# Editing a minibinder against a putative bacterial ABC transporter

The starting design is an 85-residue minibinder with no dependable modelled placement on its target, a putative bacterial ABC transporter (possibly a single domain of it).

Target sequence: MAAHADRRFADLSGGERQRVLLARALAQQPDVLVLDEPTNHLDIRHQVELLALLRAQRTTTLVALHDLNAAASVCDRLHVLAGGTLVASGPPREVLTPDLLAEVFGVRAAVTRHPLTGDPLIAFDHRTPADRPPEPPPFMGN

Starting binder: MRRRRRRRRIAVVVLIKDEEEEEEEDKEMKILKSEIALLLLQMALELFPHADPIRIINTDDEEYYLTYEEIQKILERARERRRRR

Every structure and outcome here is computed, and none comes from a binding experiment. Each mutant is built on and compared with the incumbent, the best design so far, and its edits carry forward only if it takes over. Residues belong to the binder unless marked as the target's.

## L to N at position 15, A to H at 51, R to E at 55

Q: How do these edits, two in loops and one in strand 2, alter recognition of the target?

A: Predicted recognition is essentially unchanged. Neither design settles into a reliable pose, so there are no contacts to compare.

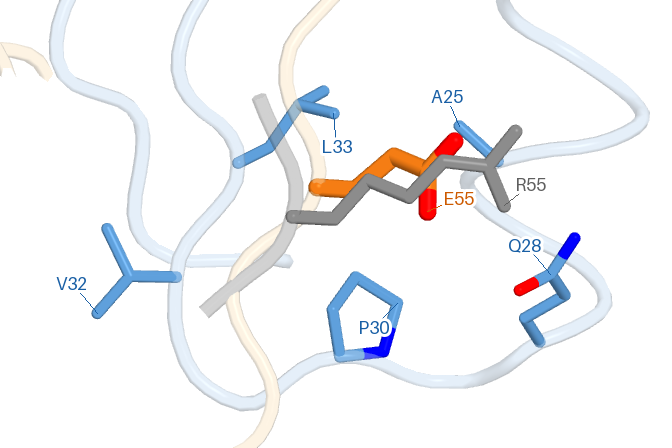
R to E at position 55 near target P30, V32 and L33, with the old side chain gray, the new orange and target residues blue. Each close-up shows one of several predicted models, with close polar atoms joined by dashes; the description keeps to bonds found in a majority of the models.

## P to R at position 53

Q: Does this strand 2 edit reduce binding?

A: No, it greatly increases predicted binding, and the mutant becomes the incumbent. The binder now has a defined pose, with R53 making backbone hydrogen bonds to target D31 and V32. Proline lacks a backbone NH, so replacing it probably lets the strands pair.

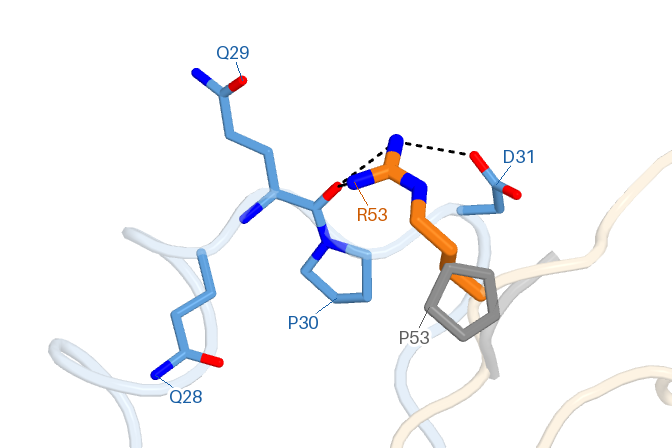
P to R at position 53, with target Q28, Q29, P30 and D31.

## L to S at position 15

Q: What does this loop edit do to affinity?

A: It leaves predicted affinity about the same. Serine gives up packing against target A82 and V104 but keeps the backbone bond to target L81 and contact with target F105, suggesting that leucine's bulk is dispensable.

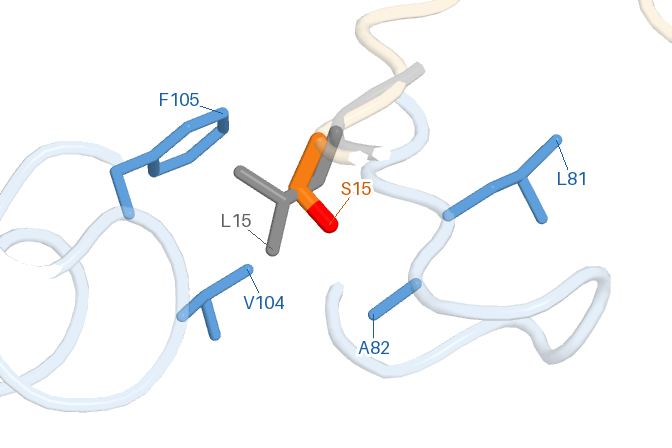
L to S at position 15, with target L81, A82, V104 and F105.

## E to I at position 63, Y to L at 65

Q: Is this strand 3 pair affinity-enhancing, affinity-reducing or affinity-neutral?

A: Strongly affinity-reducing, as modelled. The defined pose disappears. Neither original residue touched the target consistently, so the contacts do not explain the loss.

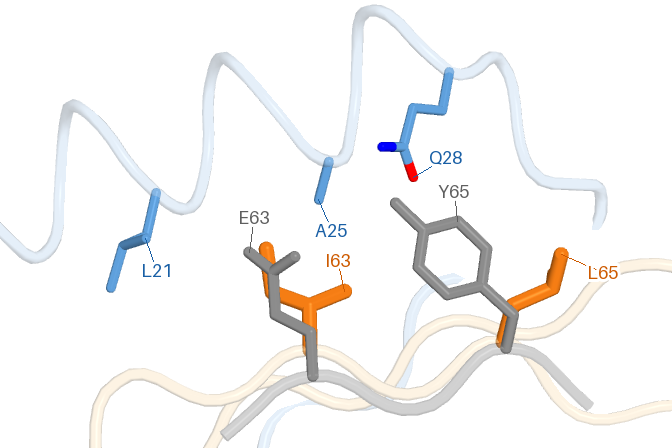
E to I at position 63 and Y to L at 65, with target L21, A25 and Q28.

## I to H at position 57

Q: Which way does binding move for this strand 2 mutant?

A: Sharply downward, in the prediction. I57 bonded to the backbone of target V34 and D36 and lay against target L35, whereas the mutant has no reliable placement. Polar histidine probably suits this hydrophobic spot poorly.

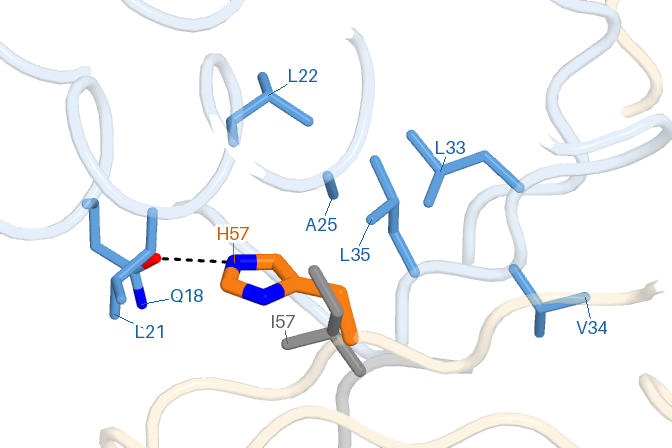
I to H at position 57, with target L21, A25, V34 and L35.

## F to I at position 48

Q: How does this loop edit alter recognition?

A: Predicted recognition worsens. Phenylalanine covered target V32, T60 and L62. Isoleucine loses the last of these, so reach appears to matter as well as hydrophobicity.

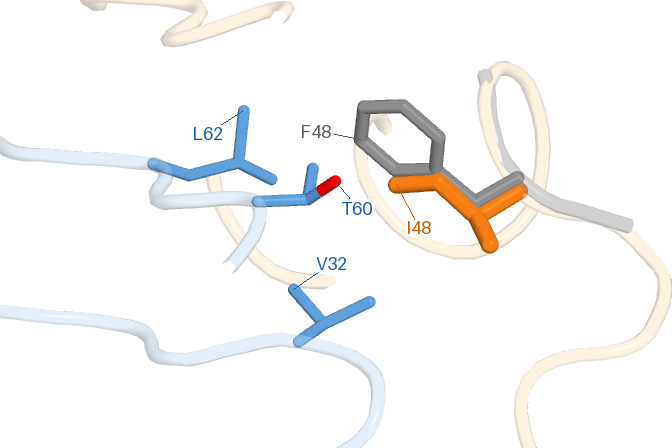
F to I at position 48, with target V32, T60 and L62.

## I to G at position 10, L to D at 47

Q: Does this pair reduce binding?

A: Yes, it reduces predicted binding. In strand 1, glycine loses packing against target L62 and R77 and a backbone bond to target V63. In helix 2, aspartate loses leucine's faint contact with target L62 and H79. Either edit could be responsible.

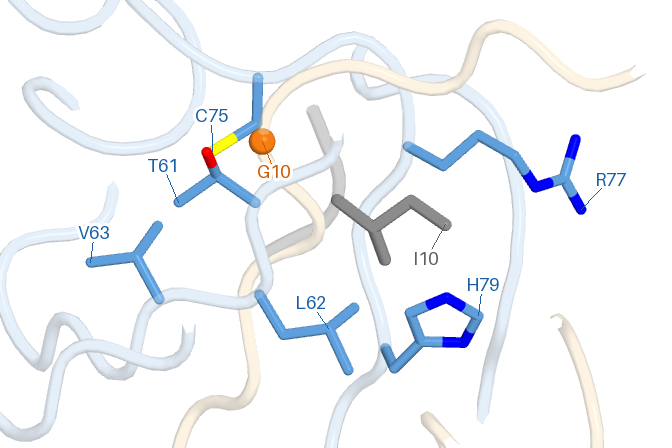
I to G at position 10, with target T61, L62, V63 and R77.

## V to Y at position 12

Q: What does this strand 1 edit do to affinity?

A: It reduces predicted affinity. Tyrosine lies against target L65, L68, A71, C75 and L78, but its backbone pairing switches from target V63 and L65 to target R77 and H79. Binder R9 and I10 lose backbone bonds, suggesting that the ring displaces the strand.

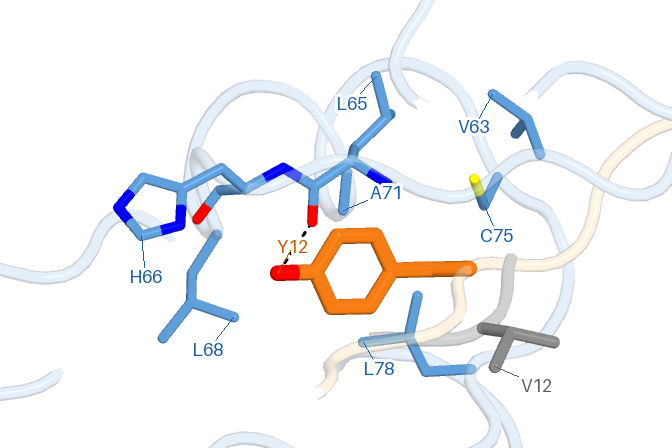
V to Y at position 12, with target L65, L68, A71, C75 and L78.

## R to H at position 8, L to K at 40

Q: Is this pair affinity-enhancing, affinity-reducing or affinity-neutral?

A: Strongly affinity-reducing in the model, with no dependable pose left. R8 paired with the backbone of target T61, and L40 in helix 2 rested on target V34, D36 and L62. A charge on that largely hydrophobic patch may be costly, though neither edit is tested alone.

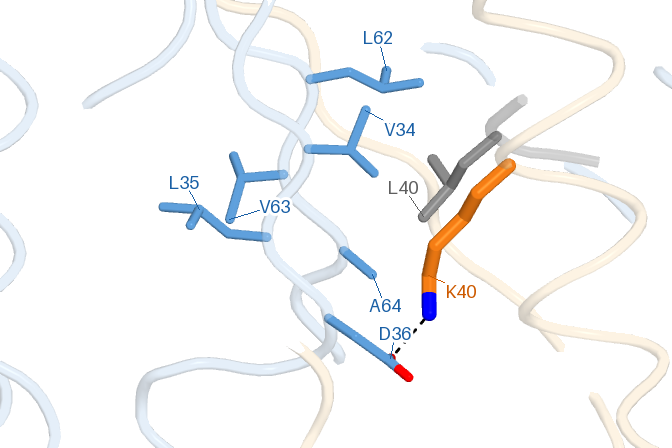
L to K at position 40, with target V34, D36, L62 and A64.

## R to K at position 7

Q: Which way does binding move for this loop mutant?

A: No clear change is predicted. Lysine keeps both the positive charge and the contact with target R58, consistent with a conservative swap.

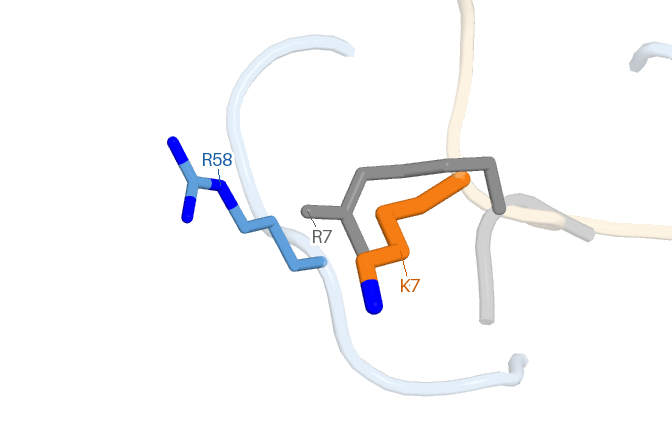
R to K at position 7, with target R58.

## V to L at position 13, T to R at 59

Q: How do these edits alter recognition?

A: Predicted recognition improves, and both join the incumbent. Loop residue R59 keeps threonine's contact with target D36 and adds salt bridges to target D36 and E37. In strand 1, L13 trades packing against target L68 and F105 for target L81, and its backbone pairing moves from target H79 and L81 to target V63. Matching the acidic patch plausibly helps, but the credit cannot be divided.

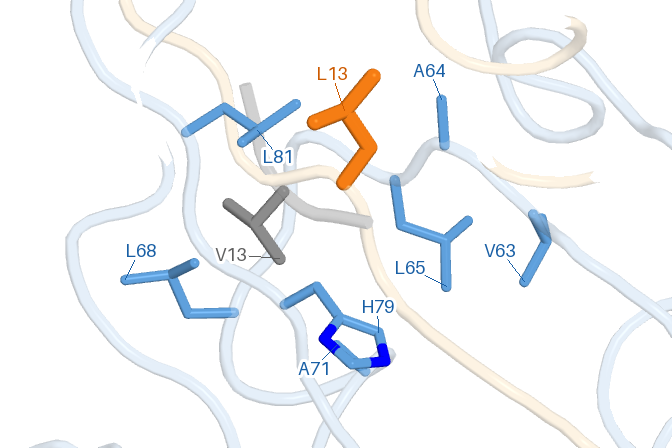
V to L at position 13, with target V63, L68, H79 and L81.

## V to D at position 12, L to A at 15, L to N at 40

Q: Do these edits reduce binding?

A: Yes, predicted binding falls. In this incumbent, V12 sits against target L65, A71, C75 and L78, a patch that aspartate abandons for target T61 and H79. A15 replaces packing against target L81 with backbone bonds, and N40 loses packing against target V34, D36 and A64. Lost hydrophobic contact is a likely shared cause.

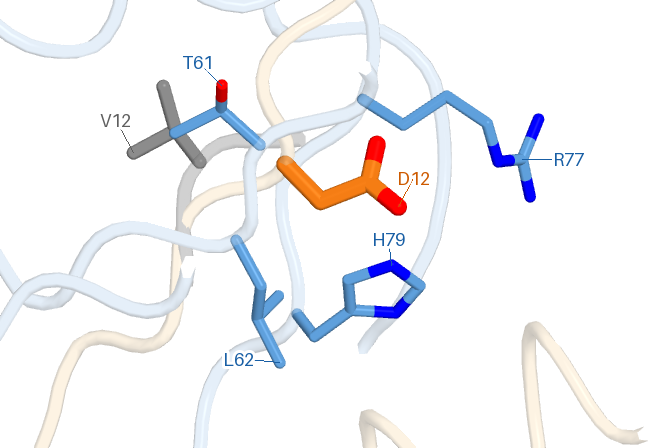
V to D at position 12, with the old binder overlaid on the new pose beside target T61, L62, R77 and H79.

## L to S at position 15, alongside L13 and R59

Q: What does this edit do to affinity in the present incumbent?

A: It again leaves predicted affinity about the same. Serine exchanges packing against target L81 for a backbone bond to it, and touches target V104 and F105.

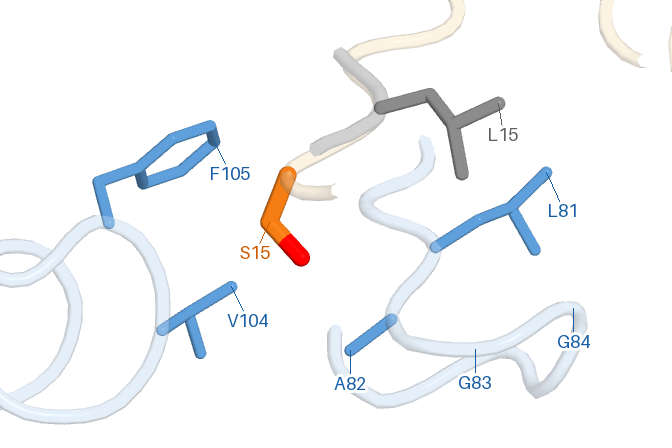
L to S at position 15, with target L81, G83, V104 and F105.

## A to K at position 37

Q: Is this helix 2 edit affinity-enhancing, affinity-reducing or affinity-neutral?

A: Strongly affinity-reducing, by prediction. Alanine only grazed target D36. Lysine forms a salt bridge with it, but binder R59 loses its packing there, and R8 and R9 lose contacts elsewhere. The two long, positive side chains may compete for one acid.

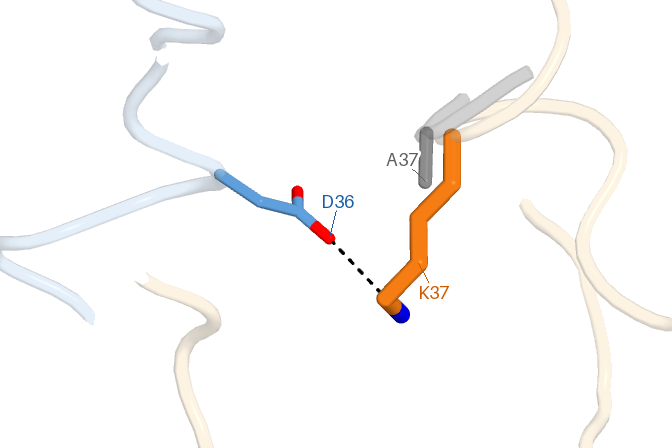
A to K at position 37, with target D36.

## D to Q at position 52

Q: Which way does binding move for this loop mutant?

A: Predicted binding stays about level. The hydrogen bond to target D31 comes from the binder's backbone and survives the edit.

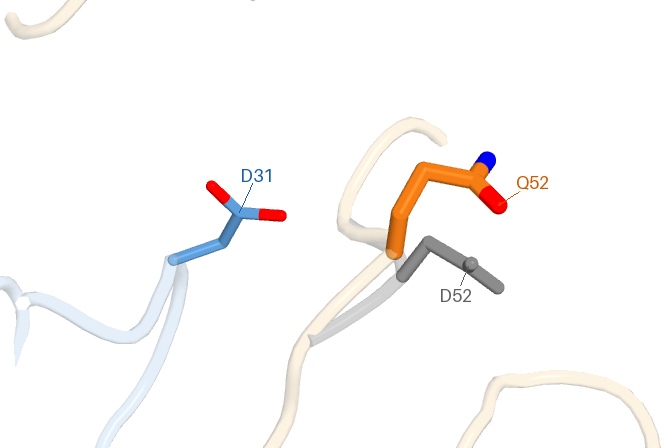
D to Q at position 52, with target D31.

## R to A at position 55, I to L at 56, D to G at 61

Q: How do these edits alter recognition?

A: Predicted recognition improves, giving a new incumbent. In strand 2, A55 retains contact with target P30 and backbone bonds to target V32 and V34, while L56 still meets target V34. In strand 3, G61 keeps only a trace of aspartate's contact with target L21, as binder E63 and Y65 gain packing against target L21 and A25 respectively. Together, the edits may let strand 3 settle against that target helix.

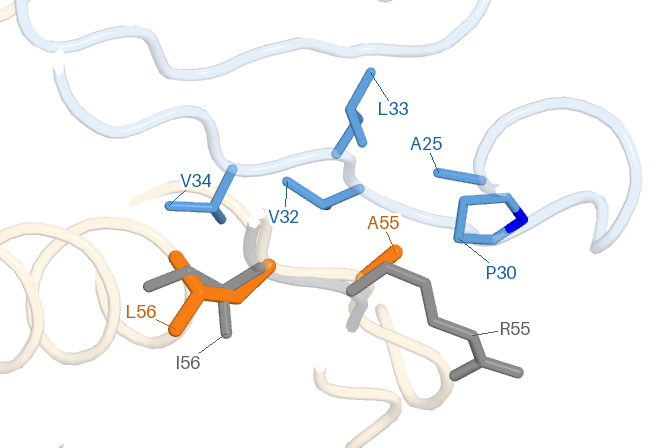
R to A at position 55 and I to L at 56, with target A25, P30, V32 and V34.

## V to G at position 14

Q: Does this loop edit reduce binding?

A: No, it increases predicted binding and is carried forward. Valine only brushed target L81, and glycine brushes target L81 and F105. Nearby, binder R9 gains contact with target V74 and C75, and binder V12 with target L62. Added flexibility may help strand 1 seat itself.

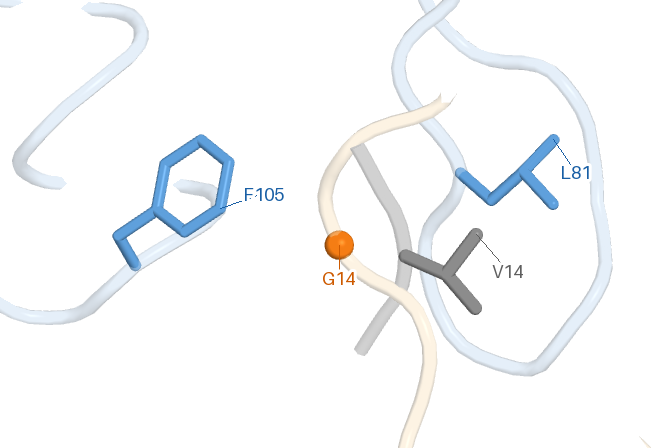
V to G at position 14, with target L81 and F105.

## D to L at position 52, N to V at 58

Q: What does this pair do to affinity?

A: It reduces predicted affinity. L52 keeps the backbone bond to target D31, and V58 in strand 2 still skims target D36, so their own contacts offer no explanation. Elsewhere, binder R9 loses packing against target V74, and binder A51 against target D31.

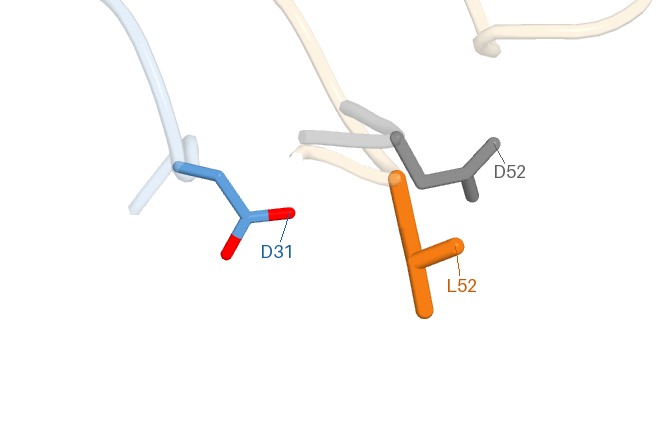
D to L at position 52, with target D31.

## The resulting design and what the target favors

The best design carries P to R at position 53, V to L at 13, T to R at 59, R to A at 55, I to L at 56, D to G at 61 and V to G at 14. It is predicted to bind far better than the start, with a confidently modelled interface.

Final binder: MRRRRRRRRIAVLGLIKDEEEEEEEDKEMKILKSEIALLLLQMALELFPHADRIALINRDGEEYYLTYEEIQKILERARERRRRR

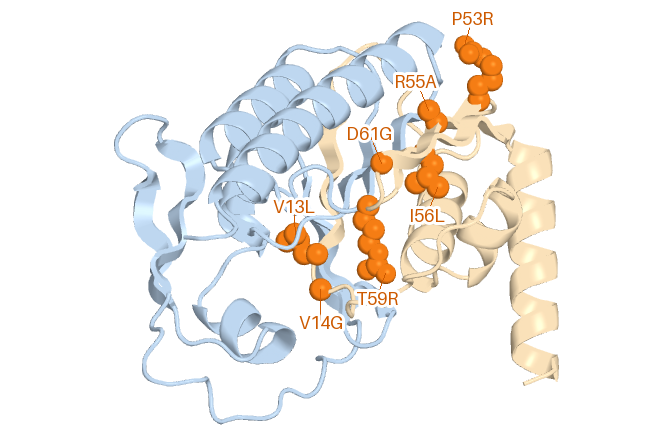
The whole final complex, with the target pale blue, the binder pale orange and side chains that differ from the start as orange spheres.

The predictions favor a binder that pairs its strands with the target's. Binder residues 8 to 13 bond to the backbone of target T61 to L65 and D76 to L81, while binder residues 53 to 59 follow target D31 to D36. This arrangement appears to benefit from a backbone NH at position 53 and glycine at 14.

Around those strands, the predictions favor hydrophobic side chains of suitable size: I10, V12, L13, L40, F48 and I57. Small residues at 55 and 61 and arginine at 59 are favored too, although the evidence for these, as for I10, L13 and L40, comes from combined edits. R59 also ends up touching target D36 without its earlier salt bridges. Positions 7, 15 and 52 tolerate some change.

The predictions argue against proline at 53, histidine at 57, tyrosine at 12, a smaller side chain at 48, lysine at 37 and, less certainly, polar or charged residues at 12 and 40.